A protein surface made largely of small aliphatic side chains and prolines offers a binder few hydrogen bonds to aim for, and its nonpolar groups must be covered without stranding the polar ones nearby. The site considered here, on a NUDIX domain-containing protein from Paracoccus, posed this problem. A short helix rich in alanine and branched residues lay beside a loop of histidine, proline and arginine, with the leucines of the C-terminus close at hand. The binder was a nanobody (VHH).

The target had the sequence: MQPSNGECRGRGRQPSQLTSRSSGLTCLRDDYDSIPFPAHWDLPGGGAEPDENPVECALRELHEEFGLRLTTDRLSGRVYPSVTPPGFDSWLFSGRITEAEIAAIRFGDEGQEWQMMPIALFVAHPRAVPHFRSRVAQVLGL

The starting nanobody had the sequence: QVQLQESGGGLVQAGGSLRLSCAASGSNIEDYVAGWYRQAPGKQREFVAISLLSVSDYAGSVKGRFTISRDNAKNTVYLQMNSLEPEDTAVYYCNVRNLTTEYWGQGTQVTVSA

Predicted structure:
């Protein structure tokens, strides 16, 4: 019997919910008609590269998009069915970041802007990625 | 329970301004997520503005022209609409919500003539 989890890790998005107090790190997706959820508030993350496991992907994306250098012990993960694309796993990683780490963020070229958005606002926001709204609420017991 | 009553709509020339008010009664809405939505004839209701605490966000079509605000002492949410365009013509609805409850107003008509 052969395990088949390598392709699932390579194709789903691996978002990270990084929180300080009652706010979470979000970014506003670019406004291109050719991408899913244009101009929606999103969580940091992206798809895995070859030979990258989900937590390695999450840490790489946090570094590339925000200049954050976290370690695996800072994150805990929960698996969901991927929505874009369906048929794969998508790991939602959760962790806390400090005010010093937030102050040191260097936002990359992907997306329009970032903010620490109140979690209650993200969960209720009609222009936030819908499946992440529900997953964030579930992870926080909201 | 919370009841919401919008006011301040009407007819205005393009380029003009209006301020909508949404007075809440029944319970304090300070800790609710407040929002404004609009529905033009024959169209789906669309997001206009949302706010919680000191954070707000807007639909792209109104950003820079509209401002959501609150007066917690009056238990009231506002939408300041500047540089109005005929495309802003719609019934405007106030909404407040938390995780378990959601309330809508009855709406107020805004008509922007060319």
């Amino acid at each position: 019997m052969q395990p088949s989890n390598g392709e699932c890790r390579g194709r789903g998005r691996q978002p990270s919910q990084l929180t300080s107090r009652s706010s979470g790190l979000t970014c506003l997706r670019d406004d291109y008609d050719s991408i899913p959820f244009p101009a929606h508030w999103d969580l940091p993350g992206g798809g895995a590269e070859p030979d990258e496991n989900p937590v390695e992907c999450a840490l790489r994306e946090l570094h590339e998009e925000f200049g954050l250098r976290l370690t695996t012990d800072r994150l805990s993960g929960r698996v969901y069915p991927s929505v874009t694309p369906p048929g794969f796993d998508s790991w939602l990683f959760s962790g806390r970041i400090t005010e010093a780490e937030i102050a040191a963020i260097r936002f990359g070229d992907e997306g329009q802007e970032w903010q620490m958005m109140p979690i209650a606002l993200f969960v209720a926001h009609p222009r936030a990625v819908p499946h992440f709204r529900s997953r964030v609420a579930q992870v926080l017991g909201l | 329970q919370v009841q919401l009553q919008e006011s301040g709509g009407g007819l205005v020339q393009a380029g003009g301004s209006l301020r909508l008010s949404c007075a809440a009664s029944g319970s304090n809405i300070e800790d609710y997520v407040a929002g404004w939505y609009r529905q033009a004839p024959g169209k789906q209701r669309e997001f206009v503005a949302i706010s919680l605490l000191s954070v707000s966000d807007y639909a792209g079509s109104v950003k820079g022209r509209f401002t959501i605000s609150r007066d917690n002492a009056k238990n009231t949410v506002y939408l300041q609409m500047n540089s109005l365009e005929p495309e802003d013509t719609a019934v405007y609805y106030c909404n407040v919500r938390n995780l378990t409850t959601e309330y809508w107003g009855q709406g107020t008509q805004v008509t922007v003539s060319a």

All structures and effects on binding described here were predicted by computation, and none was measured. Residues are numbered sequentially along each chain, not by an antibody scheme.

In the starting model, the nanobody's Val33 in CDR1 and its Ile50, Leu52 and Val55 in CDR2 gathered around target Leu121. Framework Tyr37 and Phe47 lay against the target loop running from His125 to Arg127. Binder Asp57 made hydrogen bonds to target Trp41 and His125, and binder Lys63 formed a salt bridge with target Glu113. From CDR3, Arg97 and Leu99 reached target Ala124 and Leu142, respectively. Each substitution was made in, and compared with, the best design so far, called the working design.

The first step put valine in place of Thr100, a CDR3 residue with no lasting contact with the target. Affinity was expected to stay about the same. The valine made no steady contact either, so exchanging a hydroxyl for a methyl group probably happened outside the interface.

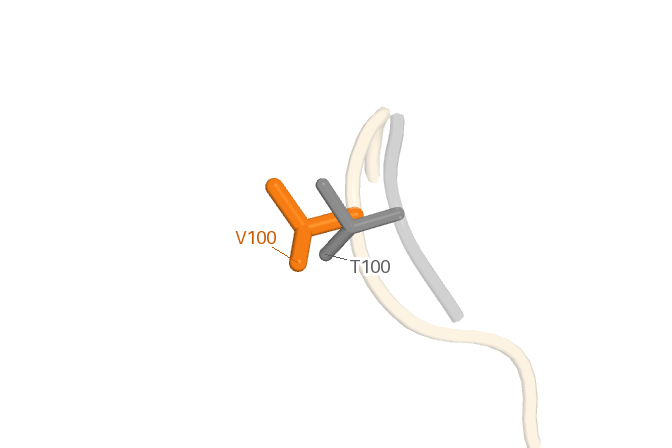
Valine (orange) in place of Thr100 (gray), with no target residue, blue in these close-ups, near enough to be drawn. The close-ups each come from a single predicted structure, whose polar contacts are dashed; a bond that most other predictions lack is treated as absent in the text.

Phenylalanine was next tried in place of Val33, which rested against Leu121 and Ala124 of the target helix. This substitution was expected to reduce affinity greatly. The complex could no longer be modelled with confidence, so no new contacts could be assigned. A plausible reading was that the space against the helix was too shallow for an aromatic ring.

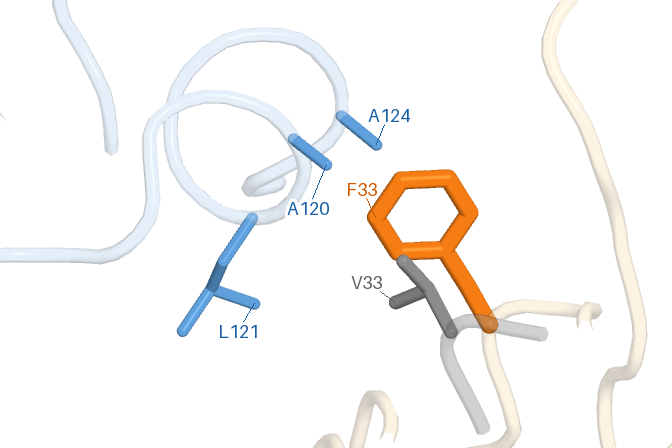
Phenylalanine in place of Val33, beside target Ala120, Leu121 and Ala124.

The third step introduced leucine in place of Ile50, whose side chain touched both Leu121 and His125 of the target. A large reduction in affinity was expected, and the variant had no reliable binding pose. Because the two residues are isomers of similar hydrophobicity, the loss pointed to shape: moving the branch one carbon outward may have spoiled a close fit.

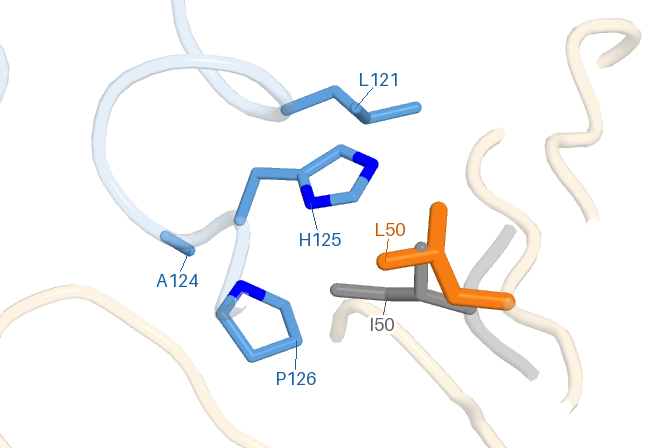
Leucine in place of Ile50, with target Leu121, Ala124, His125 and Pro126.

In CDR3, methionine went in place of Leu99, which lay against the target's terminal Leu142. The change was expected to reduce affinity. Methionine met the same leucine, so the contacts did not explain the loss, although its more flexible chain may have cost more to order while reaching no new partner.

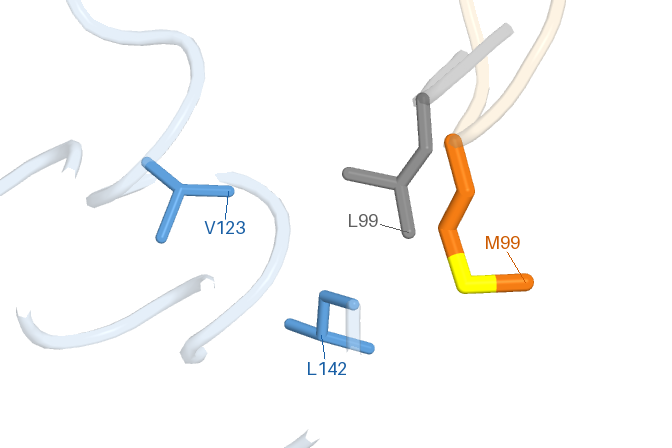
Methionine in place of Leu99, near target Val123 and Leu142.

The fifth step set valine in place of Arg97, which leaned on target Ala124 and carried its positive charge close to target Arg133. This was expected to enhance affinity, and the variant became the working design. Valine only grazed Ala124, making better packing an unlikely cause. The gain more probably came from removing the repulsion between the two arginines.

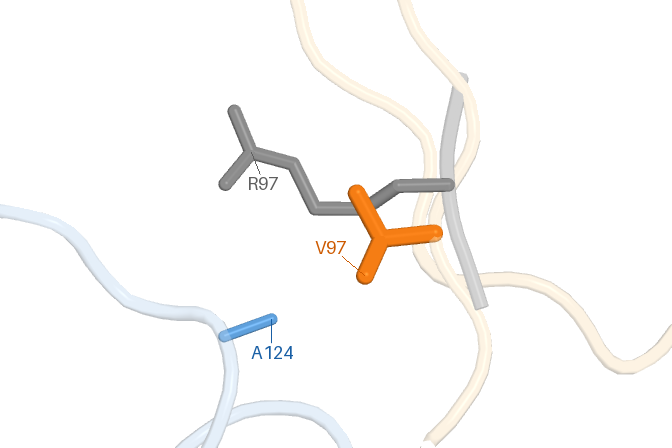
Valine in place of Arg97, next to target Ala124.

With Val97 retained, valine was tested in place of Leu52, which in this design covered target Pro118, Ala120 and Leu121. Lower affinity was expected. The shorter side chain kept Pro118 and Leu121 but lost Ala120, suggesting that the length of leucine was needed to span the beginning of the helix.

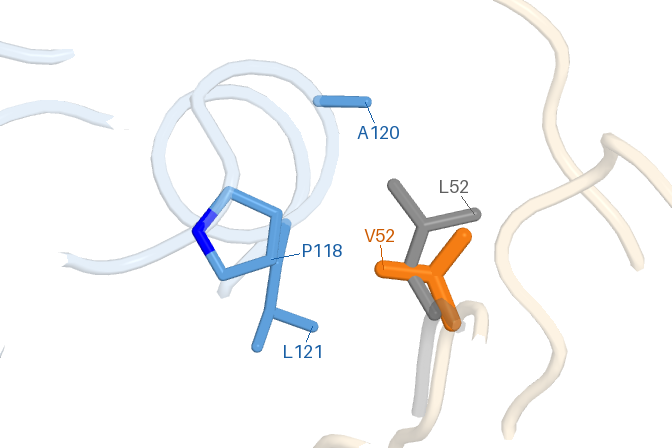
Valine in place of Leu52, with target Pro118, Ala120 and Leu121.

The adjacent position then received leucine in place of Ser51, a residue in only marginal contact with target Leu121. The substitution was expected to leave affinity essentially unchanged and was not kept. Leucine's contact with Leu121 was just as marginal, which suggested that the added carbons were directed away from the target.

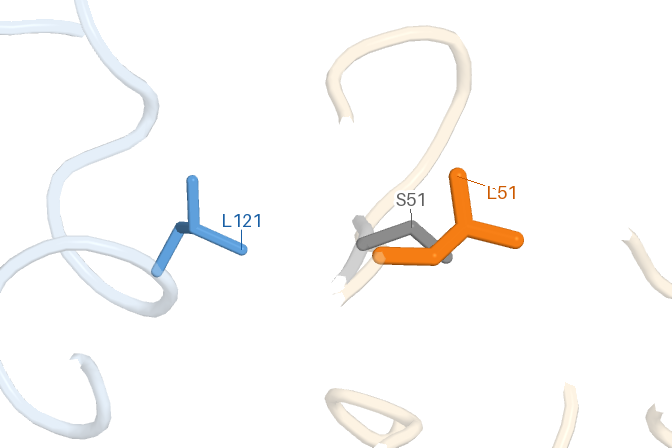
Leucine in place of Ser51, near target Leu121.

The eighth step placed serine in place of Val55, which sat against target Pro118 and Leu121. Affinity was expected to fall sharply, and no dependable arrangement of the two proteins emerged. Serine would cover less of these nonpolar side chains, and neither could offer its hydroxyl a hydrogen bond, a likely reason for the loss.

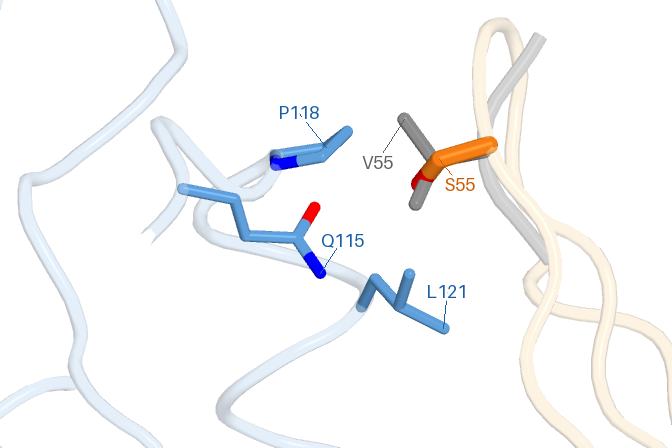
Serine in place of Val55, laid onto the earlier design's pose, with target Gln115, Pro118 and Leu121.

Tyrosine was then examined in place of Ile50, still in contact with target Leu121 and His125. It was expected to reduce affinity severely, and the position of the nanobody became uncertain. The large phenolic ring presumably could not be accommodated in a space where even leucine had been disfavored.

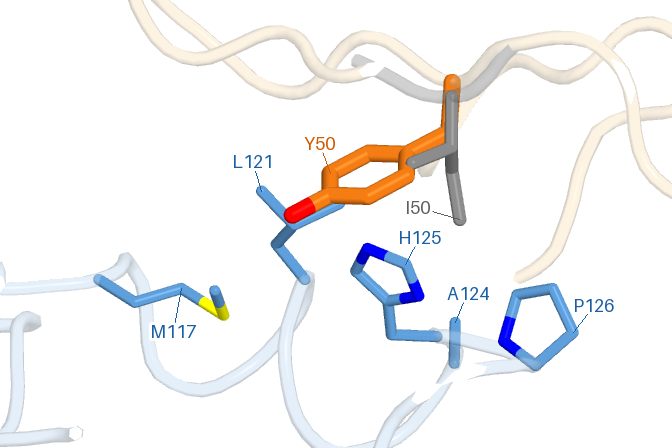
Tyrosine in place of Ile50, superimposed on the earlier design's pose, among target Met117, Leu121, Ala124, His125 and Pro126.

The tenth step brought tyrosine in place of Leu53, a CDR2 residue that just brushed target Pro118. Enhanced affinity was expected, and Tyr53 joined Val97 in the working design. The tyrosine also touched Pro118 only lightly, so the contacts left the gain unexplained. Aromatic rings often associate favorably with proline, but the model showed no close packing of that kind.

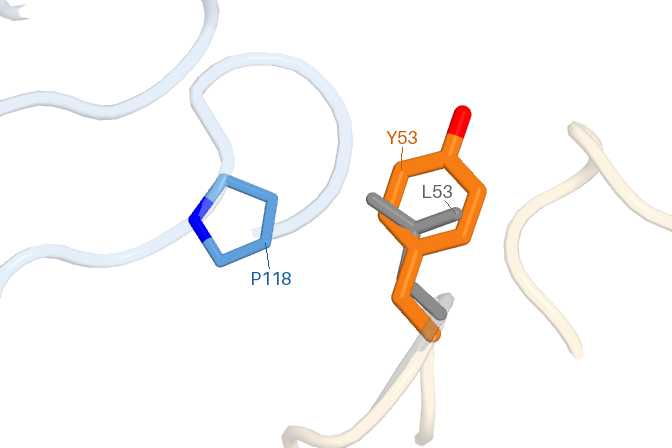
Tyrosine in place of Leu53, beside target Pro118.

Next came isoleucine in place of Val33, which by now contacted target Ala120, Leu121 and Ala124. The substitution was expected to reduce affinity by a wide margin. Isoleucine retained only Leu121, and binder Leu52 also lost its contact with target Pro118. One extra methylene group appeared enough to displace the nanobody from the helix, consistent with the phenylalanine result and a strict size limit at this position.

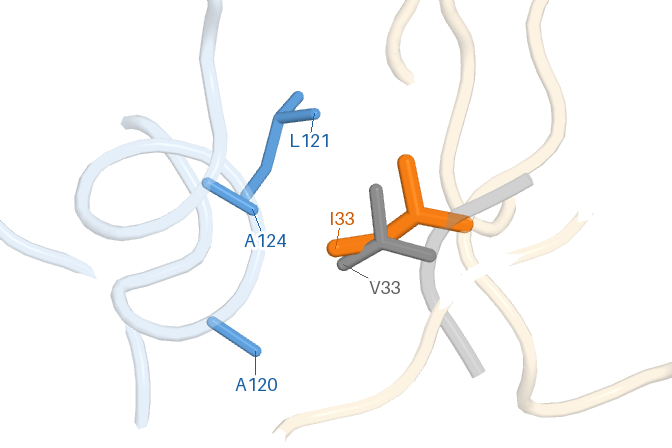
Isoleucine in place of Val33, with target Ala120, Leu121 and Ala124.

The twelfth step put serine in place of Asn28, a CDR1 residue that did not consistently meet the target. No appreciable change in affinity was expected, and the asparagine stayed. Serine likewise found no steady partner. Elsewhere in this model binder Leu99 gained a contact with target Ala120, without evident benefit.

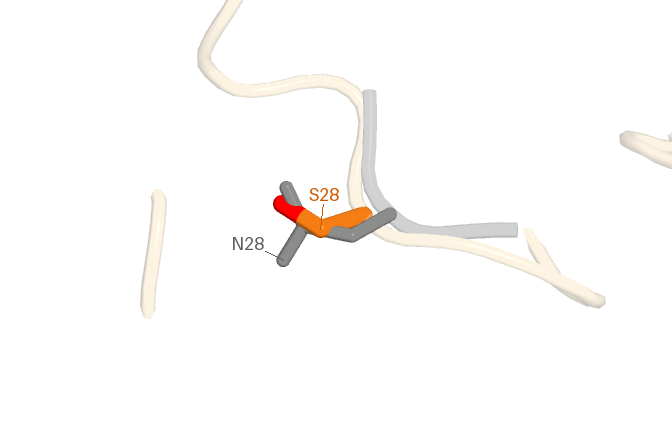
Serine in place of Asn28, with no target residue close enough to show.

Tryptophan was then introduced in place of Leu99, which in the working design made only glancing contact with target Leu142. This substitution was expected to enhance affinity and was carried forward with Tyr53 and Val97. The indole lay against target Ile119, Ala120, Leu140 and Leu142. Its broad, rigid face probably covered a nonpolar patch between the helix and the C-terminus that neither leucine nor methionine had spanned.

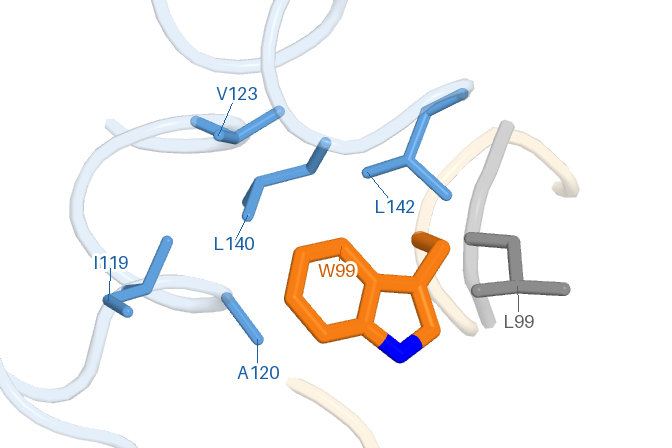
Tryptophan in place of Leu99, with target Ile119, Ala120, Val123, Leu140 and Leu142.

The fourteenth step tested glutamate in place of Ala59, which had no persistent target contact. Predicted affinity remained much as before, and the working design was unaltered. The glutamate came just within reach of target Arg127 but formed no salt bridge. Opposite charges so loosely associated, and probably surrounded by water, would be likely to contribute little.

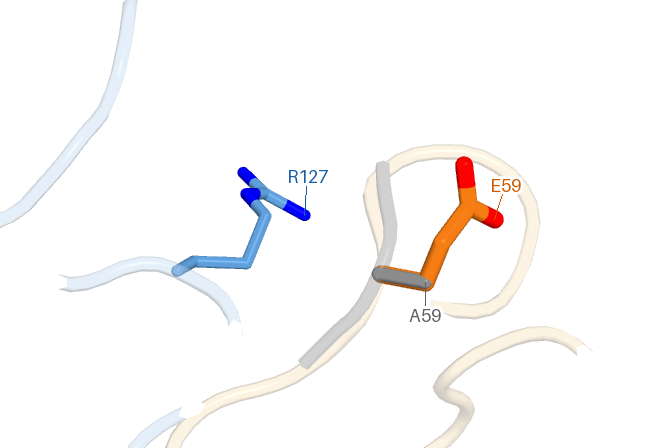
Glutamate in place of Ala59, near target Arg127.

Serine followed in place of Ile50, the neighbor of target Leu121 and His125. A steep reduction in affinity was expected, with no trustworthy model of the complex. The small polar side chain probably left nonpolar surface uncovered. With an isomer, a larger residue and a smaller one all strongly disfavored, the position seemed to need both the volume and the branching of isoleucine.

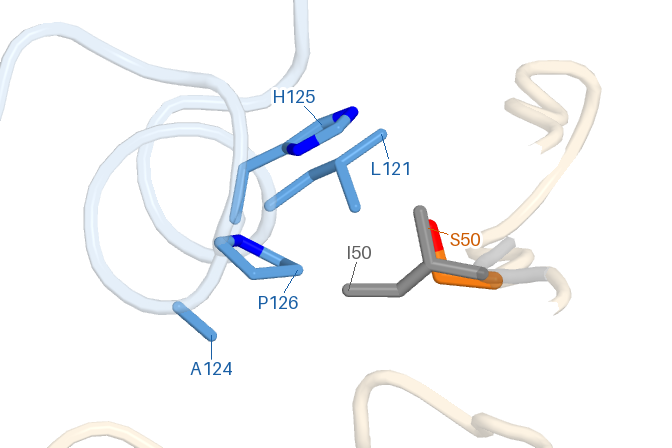
Serine in place of Ile50, overlaid on the earlier design's pose, with target Leu121, Ala124, His125 and Pro126.

The sixteenth step repeated valine in place of Thr100, now adjacent to the binder's Trp99 but still without a stable target contact. The expected effect on affinity was negligible, and threonine was retained. Valine again failed to engage the target, so the substitutions accumulated nearby had apparently not drawn this position into the interface.

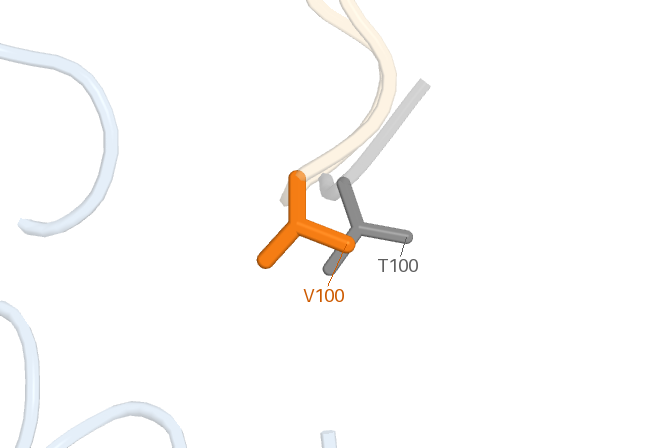
Valine in place of Thr100, with no target residue within drawing distance.

Alanine was then put in place of Ser51, which continued to skim target Leu121. Affinity was expected to hold roughly level, and the substitution was not adopted. Alanine kept the same faint contact, implying that the serine hydroxyl contributed little to the modelled binding.

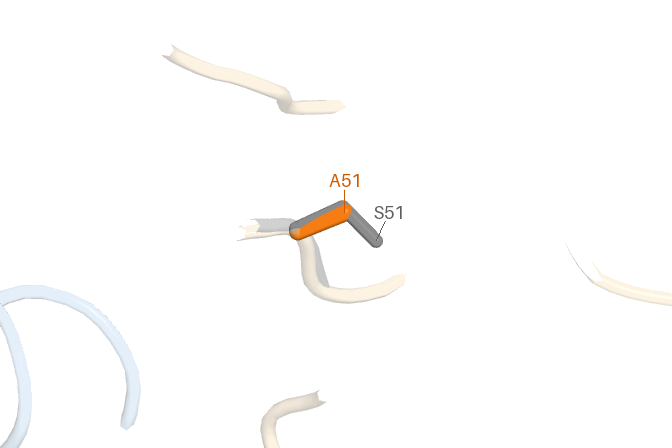
Alanine in place of Ser51, with no target residue near enough to appear.

The eighteenth step set asparagine in place of Ser51, with its light touch on target Leu121. This was expected neither to enhance nor to reduce affinity appreciably, and serine remained. Asparagine stayed at the fringe of Leu121, as leucine and alanine had. Such indifference to size and polarity, between two sensitive positions, fitted a side chain facing away from the target.

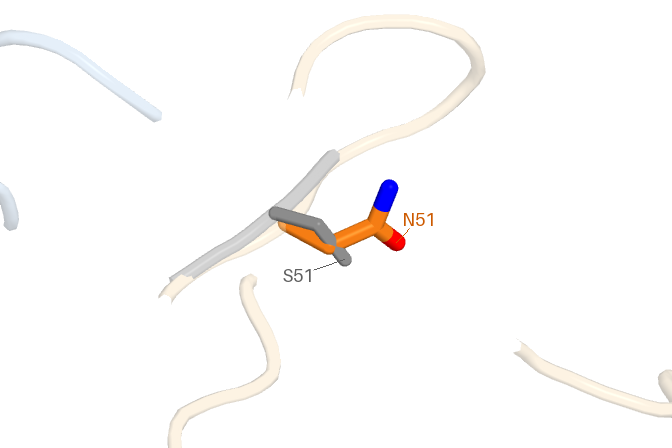
Asparagine in place of Ser51, near target Leu121.

The best design overall carried tyrosine in place of Leu53, valine in place of Arg97 and tryptophan in place of Leu99. Together these substitutions were expected to enhance affinity greatly over the starting nanobody, and the interface was modelled with confidence. In that model Val97 rested against target Ala124, while the initial salt bridge between binder Lys63 and target Glu113 was no longer among the contacts.

Its sequence was: QVQLQESGGGLVQAGGSLRLSCAASGSNIEDYVAGWYRQAPGKQREFVAISLYSVSDYAGSVKGRFTISRDNAKNTVYLQMNSLEPEDTAVYYCNVVNWTTEYWGQGTQVTVSA

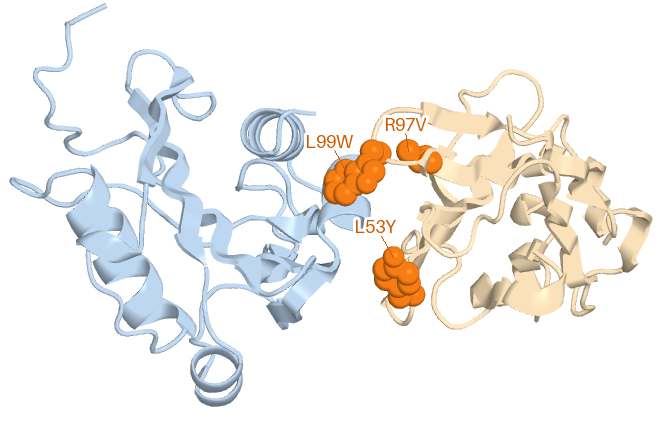
The whole final complex, with the target in pale blue, the nanobody in pale orange and the side chains that differ from the start as orange spheres.

The predictions favored a binder that enclosed target Leu121 and its neighbors with closely fitted aliphatic side chains. On the nanobody this meant a small valine at position 33, isoleucine at 50, a leucine at 52 long enough to reach target Ala120, and a nonpolar valine at 55. Binder Tyr37 and Phe47 covered the target loop around Pro126, and binder Asp57 supplied hydrogen bonds to target Trp41 and His125, although these three residues were never varied. Around this core, the models preferred a small uncharged residue at binder position 97, a broad aromatic ring at 99 to reach the target's C-terminal leucines, and, for reasons that remained unclear, tyrosine at 53.

The substitutions tried at binder positions 28, 51, 59 and 100 made little predicted difference. What the predictions argued against was added bulk at 33, a change of shape or size at 50, a shorter side chain at 52, a small polar one at 55, methionine at 99, and a positive charge at 97 close to target Arg133.